Engineer: The target is an XRE family transcriptional regulator from Rhodanobacteraceae: MKRKGIHSAEHRELVSLLFDLRRQADLTQAEAADALGRPQTYVSAVEVGRRGVDLLQIREFCAIYDVSFPEFAEHYEKRLMTATSQERPPRLSTRKRGAAKKVSRSKTAKGTPKGK

The starting design is a minibinder of 70 residues: HINFSEEVRRRLRDYLVNIIPLAEYLIEVAEEPVEEEEEEYRERLIRRILEEIQESLREMIRLIREAAAQ

This is the structural model for those sequences.
Amino acid sequence: MKRKGIHSAEHRELVSLLFDLRRQADLTQAEAADALGRPQTYVSAVEVGRRGVDLLQIREFCAIYDVSFPEFAEHYEKRLMTATSQERPPRLSTRKRGAAKKVSRSKTAKGTPKGK
Amino acid sequence: HINFSEEVRRRLRDYLVNIIPLAEYLIEVAEEPVEEEEEEYRERLIRRILEEIQESLREMIRLIREAAAQ
């Protein structure tokens, strides 16, 4: 098996997204590491792809960057599709169709227990 | 006059411990055979690794200057 020092497209997009999320959270590597309870070398190694991350570690990053895991997954998949030269023709008709959810005013429920 | 608190000593050591593996990784990345499609990524990765090293050095210098100014 030949060794490749360059990451797969899947790995490259993962570390690129983690880097961008840290910057968007306005955190230095030292600050992110402190929030994770890990040394700065951990964050540095992850972001340059020297250290891999598992699902639990990704969840930790999401928590400190204030991004939900489904949100992270959506961003990651979009980046990966672009990086693998997949073209996704935009689906039209996302013309907003009243995204406002219609809130039915609920009447005041009765039930005023009088305590004493 | 120069007092390195325990926290500053630990931070300096952490930066140094970070730099050596980054330099070793830089060498591995630079020497790994890659396909033409990956050359741009390799160059970008090398640059990112160098930037990480530079940032660690700047932080070390800042910590030392602050301790010396006390």

How does it sit on the target?

Analyst: It has two helices joined by a loop, but no reliable placement on the target. All structures and binding effects here are computed rather than measured.

Engineer: What does the binder mutation R11M do?

Analyst: R11, in the first helix, has no identifiable partner. Predicted binding is essentially unchanged, and with methionine the placement is still uncertain. The starting design remains the incumbent, our best so far.

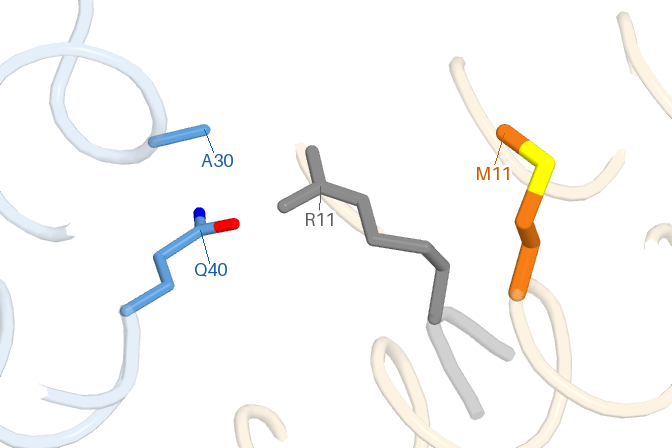
R11M is shown with target A30 and Q40, with the old side chain gray, the new one orange and target residues blue. Each close-up shows one of several predicted models, with close polar atoms joined by dashes; a bond that most other predictions lack is treated as absent in the text.

Engineer: And E32G, in the loop?

Analyst: E32 has no assignable contacts either. The mutation is predicted to leave binding about the same. Glycine removes a charge and allows more backbone freedom, but no clear pose emerges.

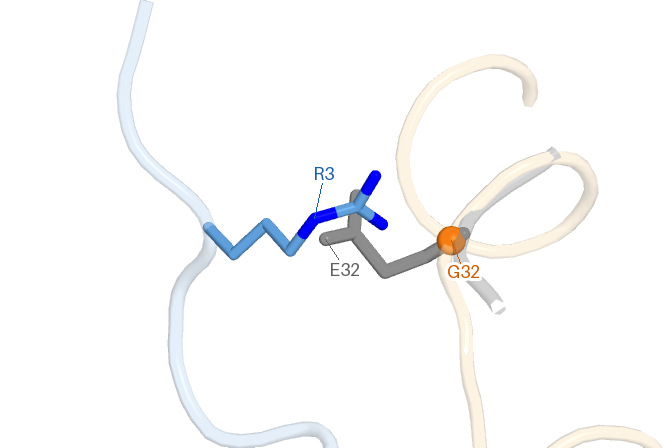
E32G is shown with target R3, the old binder laid onto the new pose.

Engineer: What about D14Y, in the first helix?

Analyst: D14's partners are likewise unknown. Tyrosine is predicted to impair binding. Neither version docks convincingly, so contacts cannot explain why.

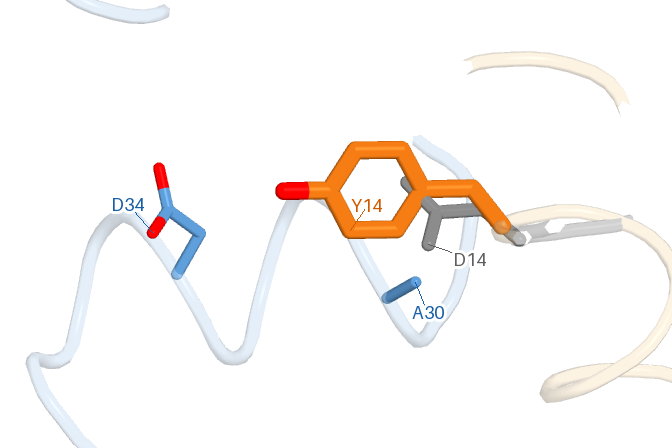
D14Y is shown with target A30 and D34, the old binder laid onto the new pose.

Engineer: How does R11L+P21I fare?

Analyst: Both sit in the first helix, without defined partners. The pair is predicted to stabilize the complex and becomes the incumbent. There is now a pose, with I21 against target R50 and L11 making no consistent contact. Replacing proline may make the helix more regular, though neither mutation is tested alone.

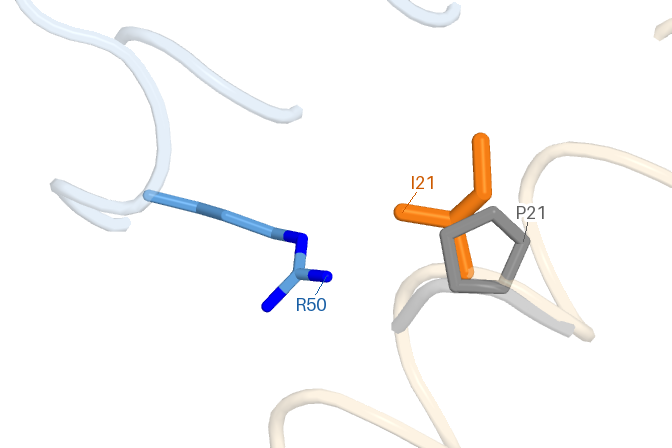
P21I is shown with target R50.

Engineer: On that background, what does E51F do?

Analyst: E51, in the second helix, has no lasting contact with the target. Predicted binding holds level, so the incumbent stays. F51 lies against target F19 and R23, but other contacts come and go, including the loss of binder I21 against target R50. The gains and losses may cancel.

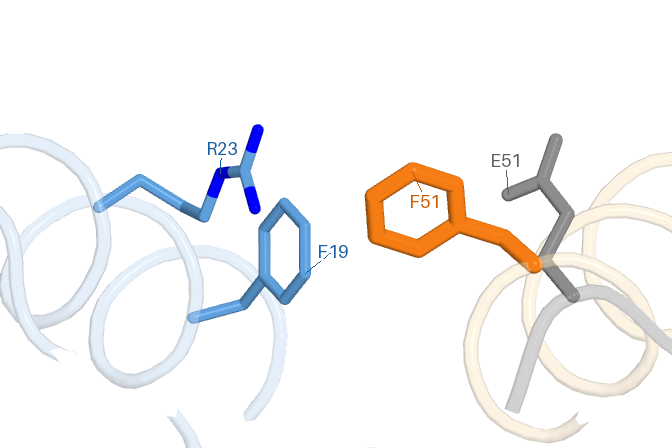
E51F is shown with target F19 and R23.

Engineer: And N18Y?

Analyst: N18, in the first helix, rests on target T41 and hydrogen-bonds to target S44. The mutation is predicted to destabilize the complex. The candidate loses its defined pose, perhaps because a bulky ring cannot fit where the small amide makes its bond.

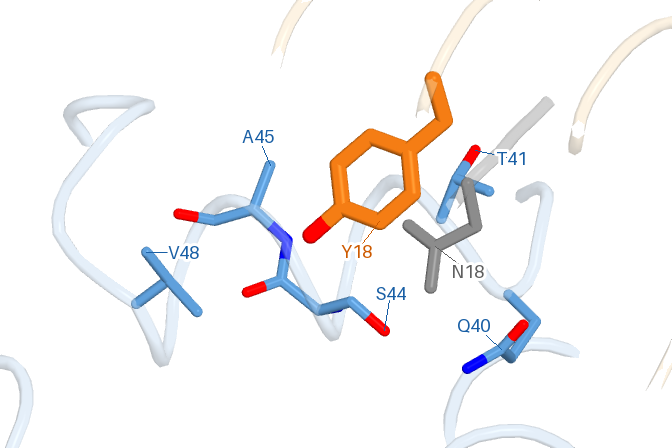
N18Y is shown with target Q40, T41, S44, A45 and V48.

Engineer: What happens with D14E?

Analyst: D14 only grazes target T41. Glutamate is predicted to boost binding and is carried forward. It keeps the charge and adds reach, yet it also just grazes T41, so the contacts leave the gain unexplained.

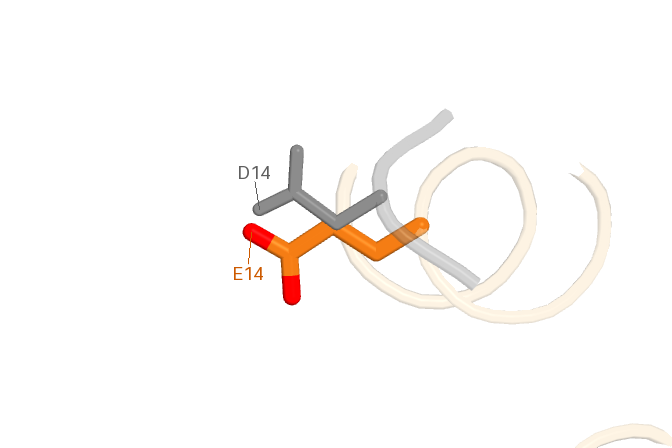
D14E is shown, with no target residue close enough to be drawn.

Engineer: What about E35R+E52L?

Analyst: Loop residue E35 has no regular partner. E52, in the second helix, hydrogen-bonds to target Q29 and S44, touches target V48, and sits near the negative charge of target E47. Together the mutations are predicted to improve binding, giving a new incumbent.

R35 stays unengaged, while L52 nestles against target F19 and Q29. The pose shifts, bringing binder Y15, N18 and I21 against target A30, Q40 and T41, respectively. Trading charge repulsion for nonpolar packing is a plausible reason, but R35 may contribute too.

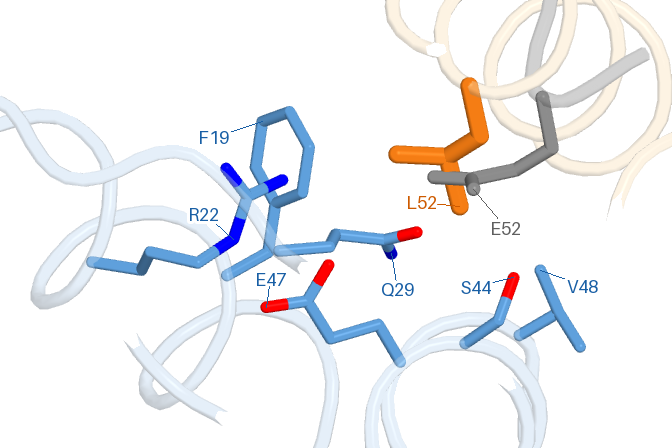
E52L is shown with target F19, R22, Q29, S44, E47 and V48.

Engineer: What if E14D now restores the aspartate?

Analyst: E14 merely brushes target Q40 in this pose. The reversal is predicted to make little difference to binding, and E14 stays. D14 brushes the same residue, suggesting that the earlier preference for glutamate depends on the pose or surrounding sequence.

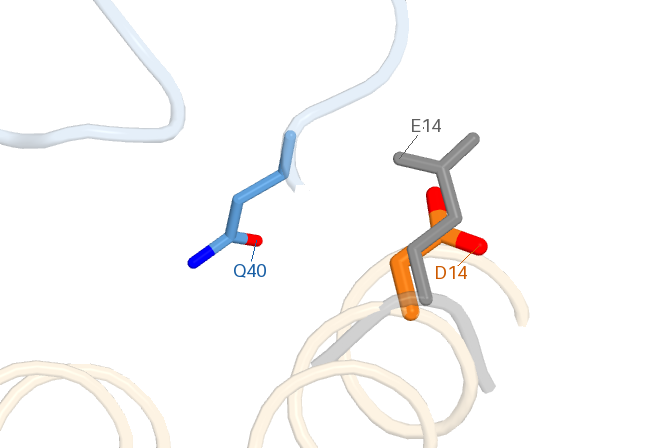
E14D is shown with target Q40.

Engineer: How about P33R+I49Y?

Analyst: P33, in the loop, skims target R3, and I49, in the second helix, leans on target V48. This candidate is predicted to diminish binding. R33 finds no stable partner, and Y49 still meets V48. Despite new contacts elsewhere, binder Y41 loses its packing and hydrogen bond with target H7. Either the altered loop or the larger ring could be displacing it.

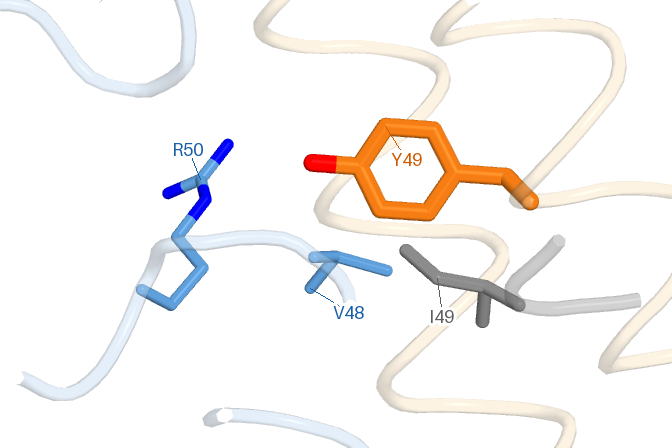
I49Y is shown with target V48 and R50.

Engineer: And E36D+S56L, both in the second helix?

Analyst: E36 has no persistent target contact, while S56 hydrogen-bonds to target Q40. The combination is predicted to impair binding. D36 remains unengaged, and L56 makes only glancing contact with target Q29 and Q40. Binder L22 gains target S44, but binder N18 slips off Q40. Giving up a hydrogen bond for so little packing may be the cost, though an effect of D36 cannot be excluded.

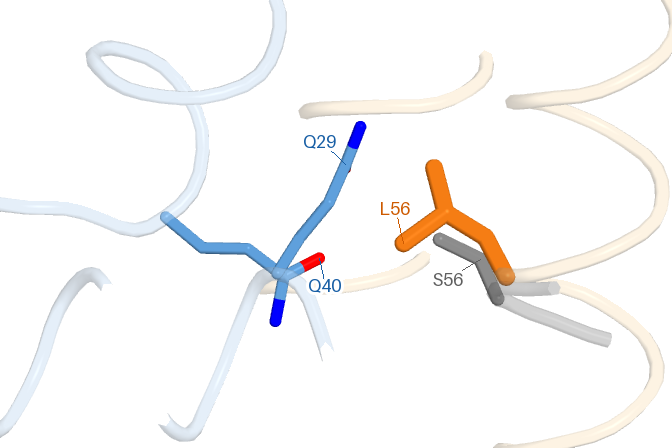
S56L is shown with target Q29 and Q40.

Engineer: What does Y15Q+E55Q do?

Analyst: Y15, in the first helix, covers target A30 and Q40. E55, in the second, forms a salt bridge with target R22 and a hydrogen bond to the backbone of target Q29. Replacing both is predicted to destabilize the complex. Q15 hydrogen-bonds to Q40, and Q55 hardly reaches target R23. The new contacts apparently fail to make up for the missing ring, the missing charge, or both.

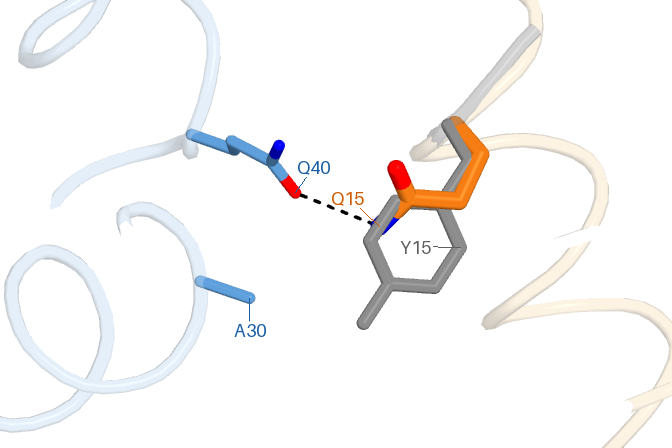
Y15Q is shown with target A30 and Q40.

Engineer: How does Y41V+S56Y fare?

Analyst: Y41, in the second helix, lies across target I6, H7 and R12 and hydrogen-bonds to H7. Binder S56 has its bond to target Q40. These mutations are predicted to diminish binding sharply, and no dependable pose remains. Valine lacks tyrosine's reach and hydroxyl, while a ring at 56 may crowd the interface. Either could be responsible.

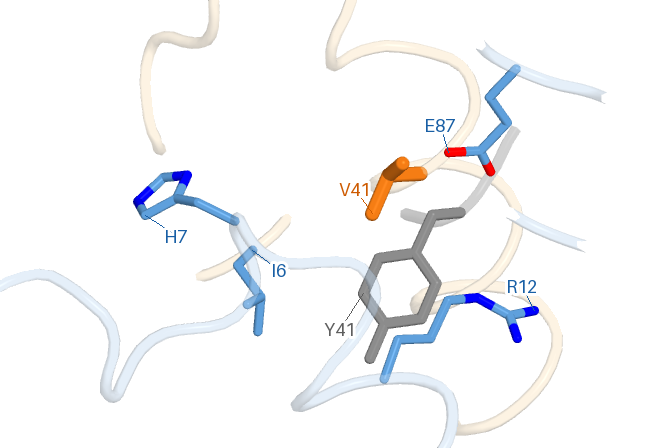
Y41V is shown with target I6, H7, R12 and E87.

Engineer: What about Y25E+L45M?

Analyst: Y25, in the first helix, rests against target V48 and R50, and L45, in the second, against target H7 and V48. The pair is predicted to impair binding. E25 keeps both partners and adds a salt bridge to R50, while M45 keeps only V48. A charge pair may not repay the loss of aromatic surface or of the H7 contact.

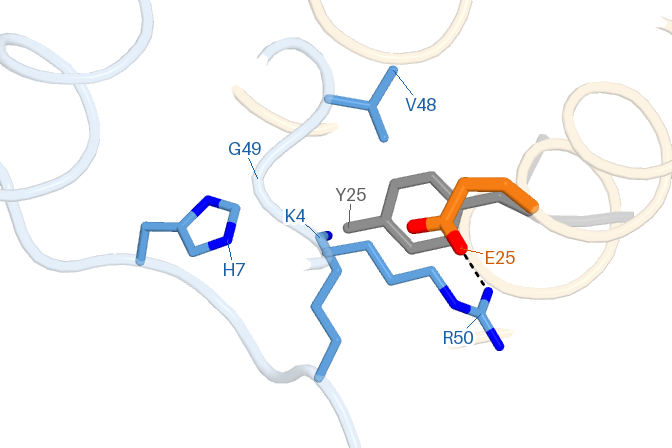
Y25E is shown with target K4, H7, V48, G49 and R50.

Engineer: And E59D?

Analyst: E59, in the second helix, touches target T28. Shortening it is predicted to stabilize the complex, and this candidate becomes the incumbent. D59 still touches T28. Binder L22 and L52 now meet target S44, and L52 gains a backbone hydrogen bond with target Q29. The shorter acid may let both helices settle more snugly.

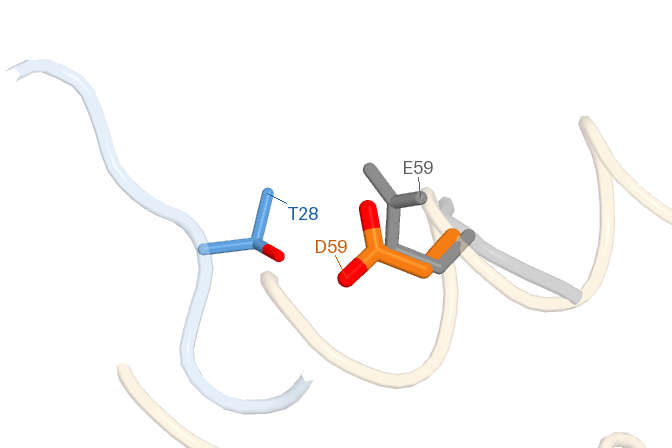
E59D is shown with target T28.

Engineer: What happens with L52S?

Analyst: L52 sits among target F19, Q29 and S44, with that backbone bond to Q29. Serine is predicted to destabilize the complex severely. It hydrogen-bonds to Q29 but loses the packing, and binder E55 loses its own bond to Q29. Binder E32 picks up target K4, apparently to little benefit. As a single mutation, this argues that position 52 needs nonpolar bulk.

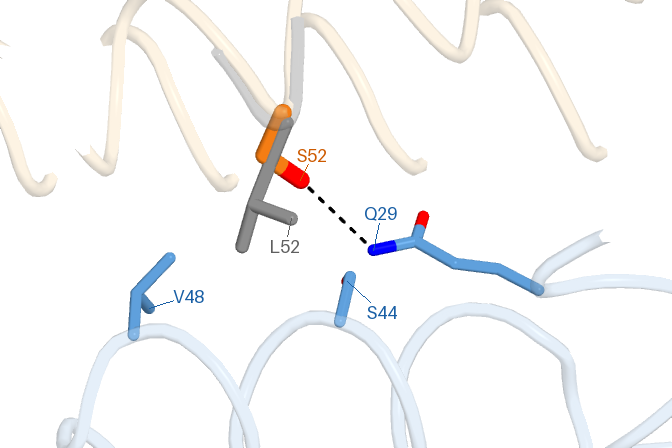
L52S is shown with target Q29, S44 and V48, the old binder laid onto the new pose.

Engineer: Which design comes out best overall?

Analyst: The one carrying R11L+D14E+P21I+E35R+E52L+E59D: HINFSEEVRRLLREYLVNIIILAEYLIEVAEEPVREEEEEYRERLIRRILELIQESLRDMIRLIREAAAQ

Together these mutations are predicted to improve binding greatly over the start, and the modelled interface is confident.

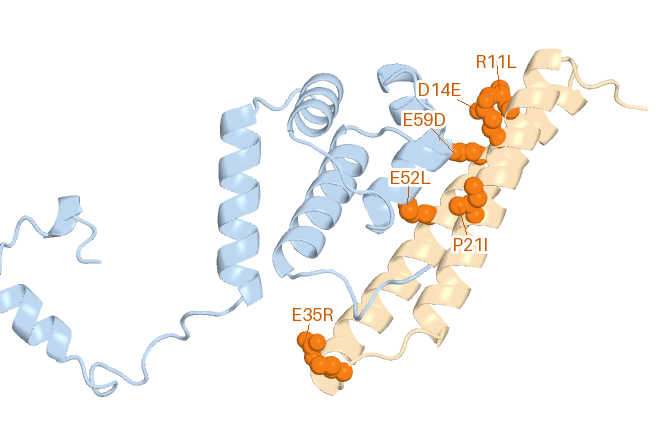
The final complex is shown with the target pale blue, the binder pale orange and the side chains that differ from the start as orange spheres.

Engineer: So what does this target want from a binder?

Analyst: The predictions favor nonpolar packing from both helices, supported by compact polar groups. The clearest case is leucine at binder position 52, against target F19, Q29 and S44. Nearby, they favor a small amide at binder 18, bonding to target Q29 and S44, and a short acid at binder 59, beside target T28.

Other preferences are less certain because they rest on paired mutations. Binder Y15 offers a ring to target A30 and Q40, and binder Y41 another to target I6, H7 and R12. Binder Y25, L45 and I49 surround target V48 with nonpolar surface, while binder I21 meets target T41. Acids complement the target's arginines: binder E55 pairs with R22 and R23, and the untested binder E28 with R50.

On the binder, the predictions argue against serine at 52 and tyrosine at 18, and more tentatively against proline at 21, bulk at 56 or removing the interface tyrosines. They favor keeping existing packing over trading it for a new hydrogen bond or salt bridge.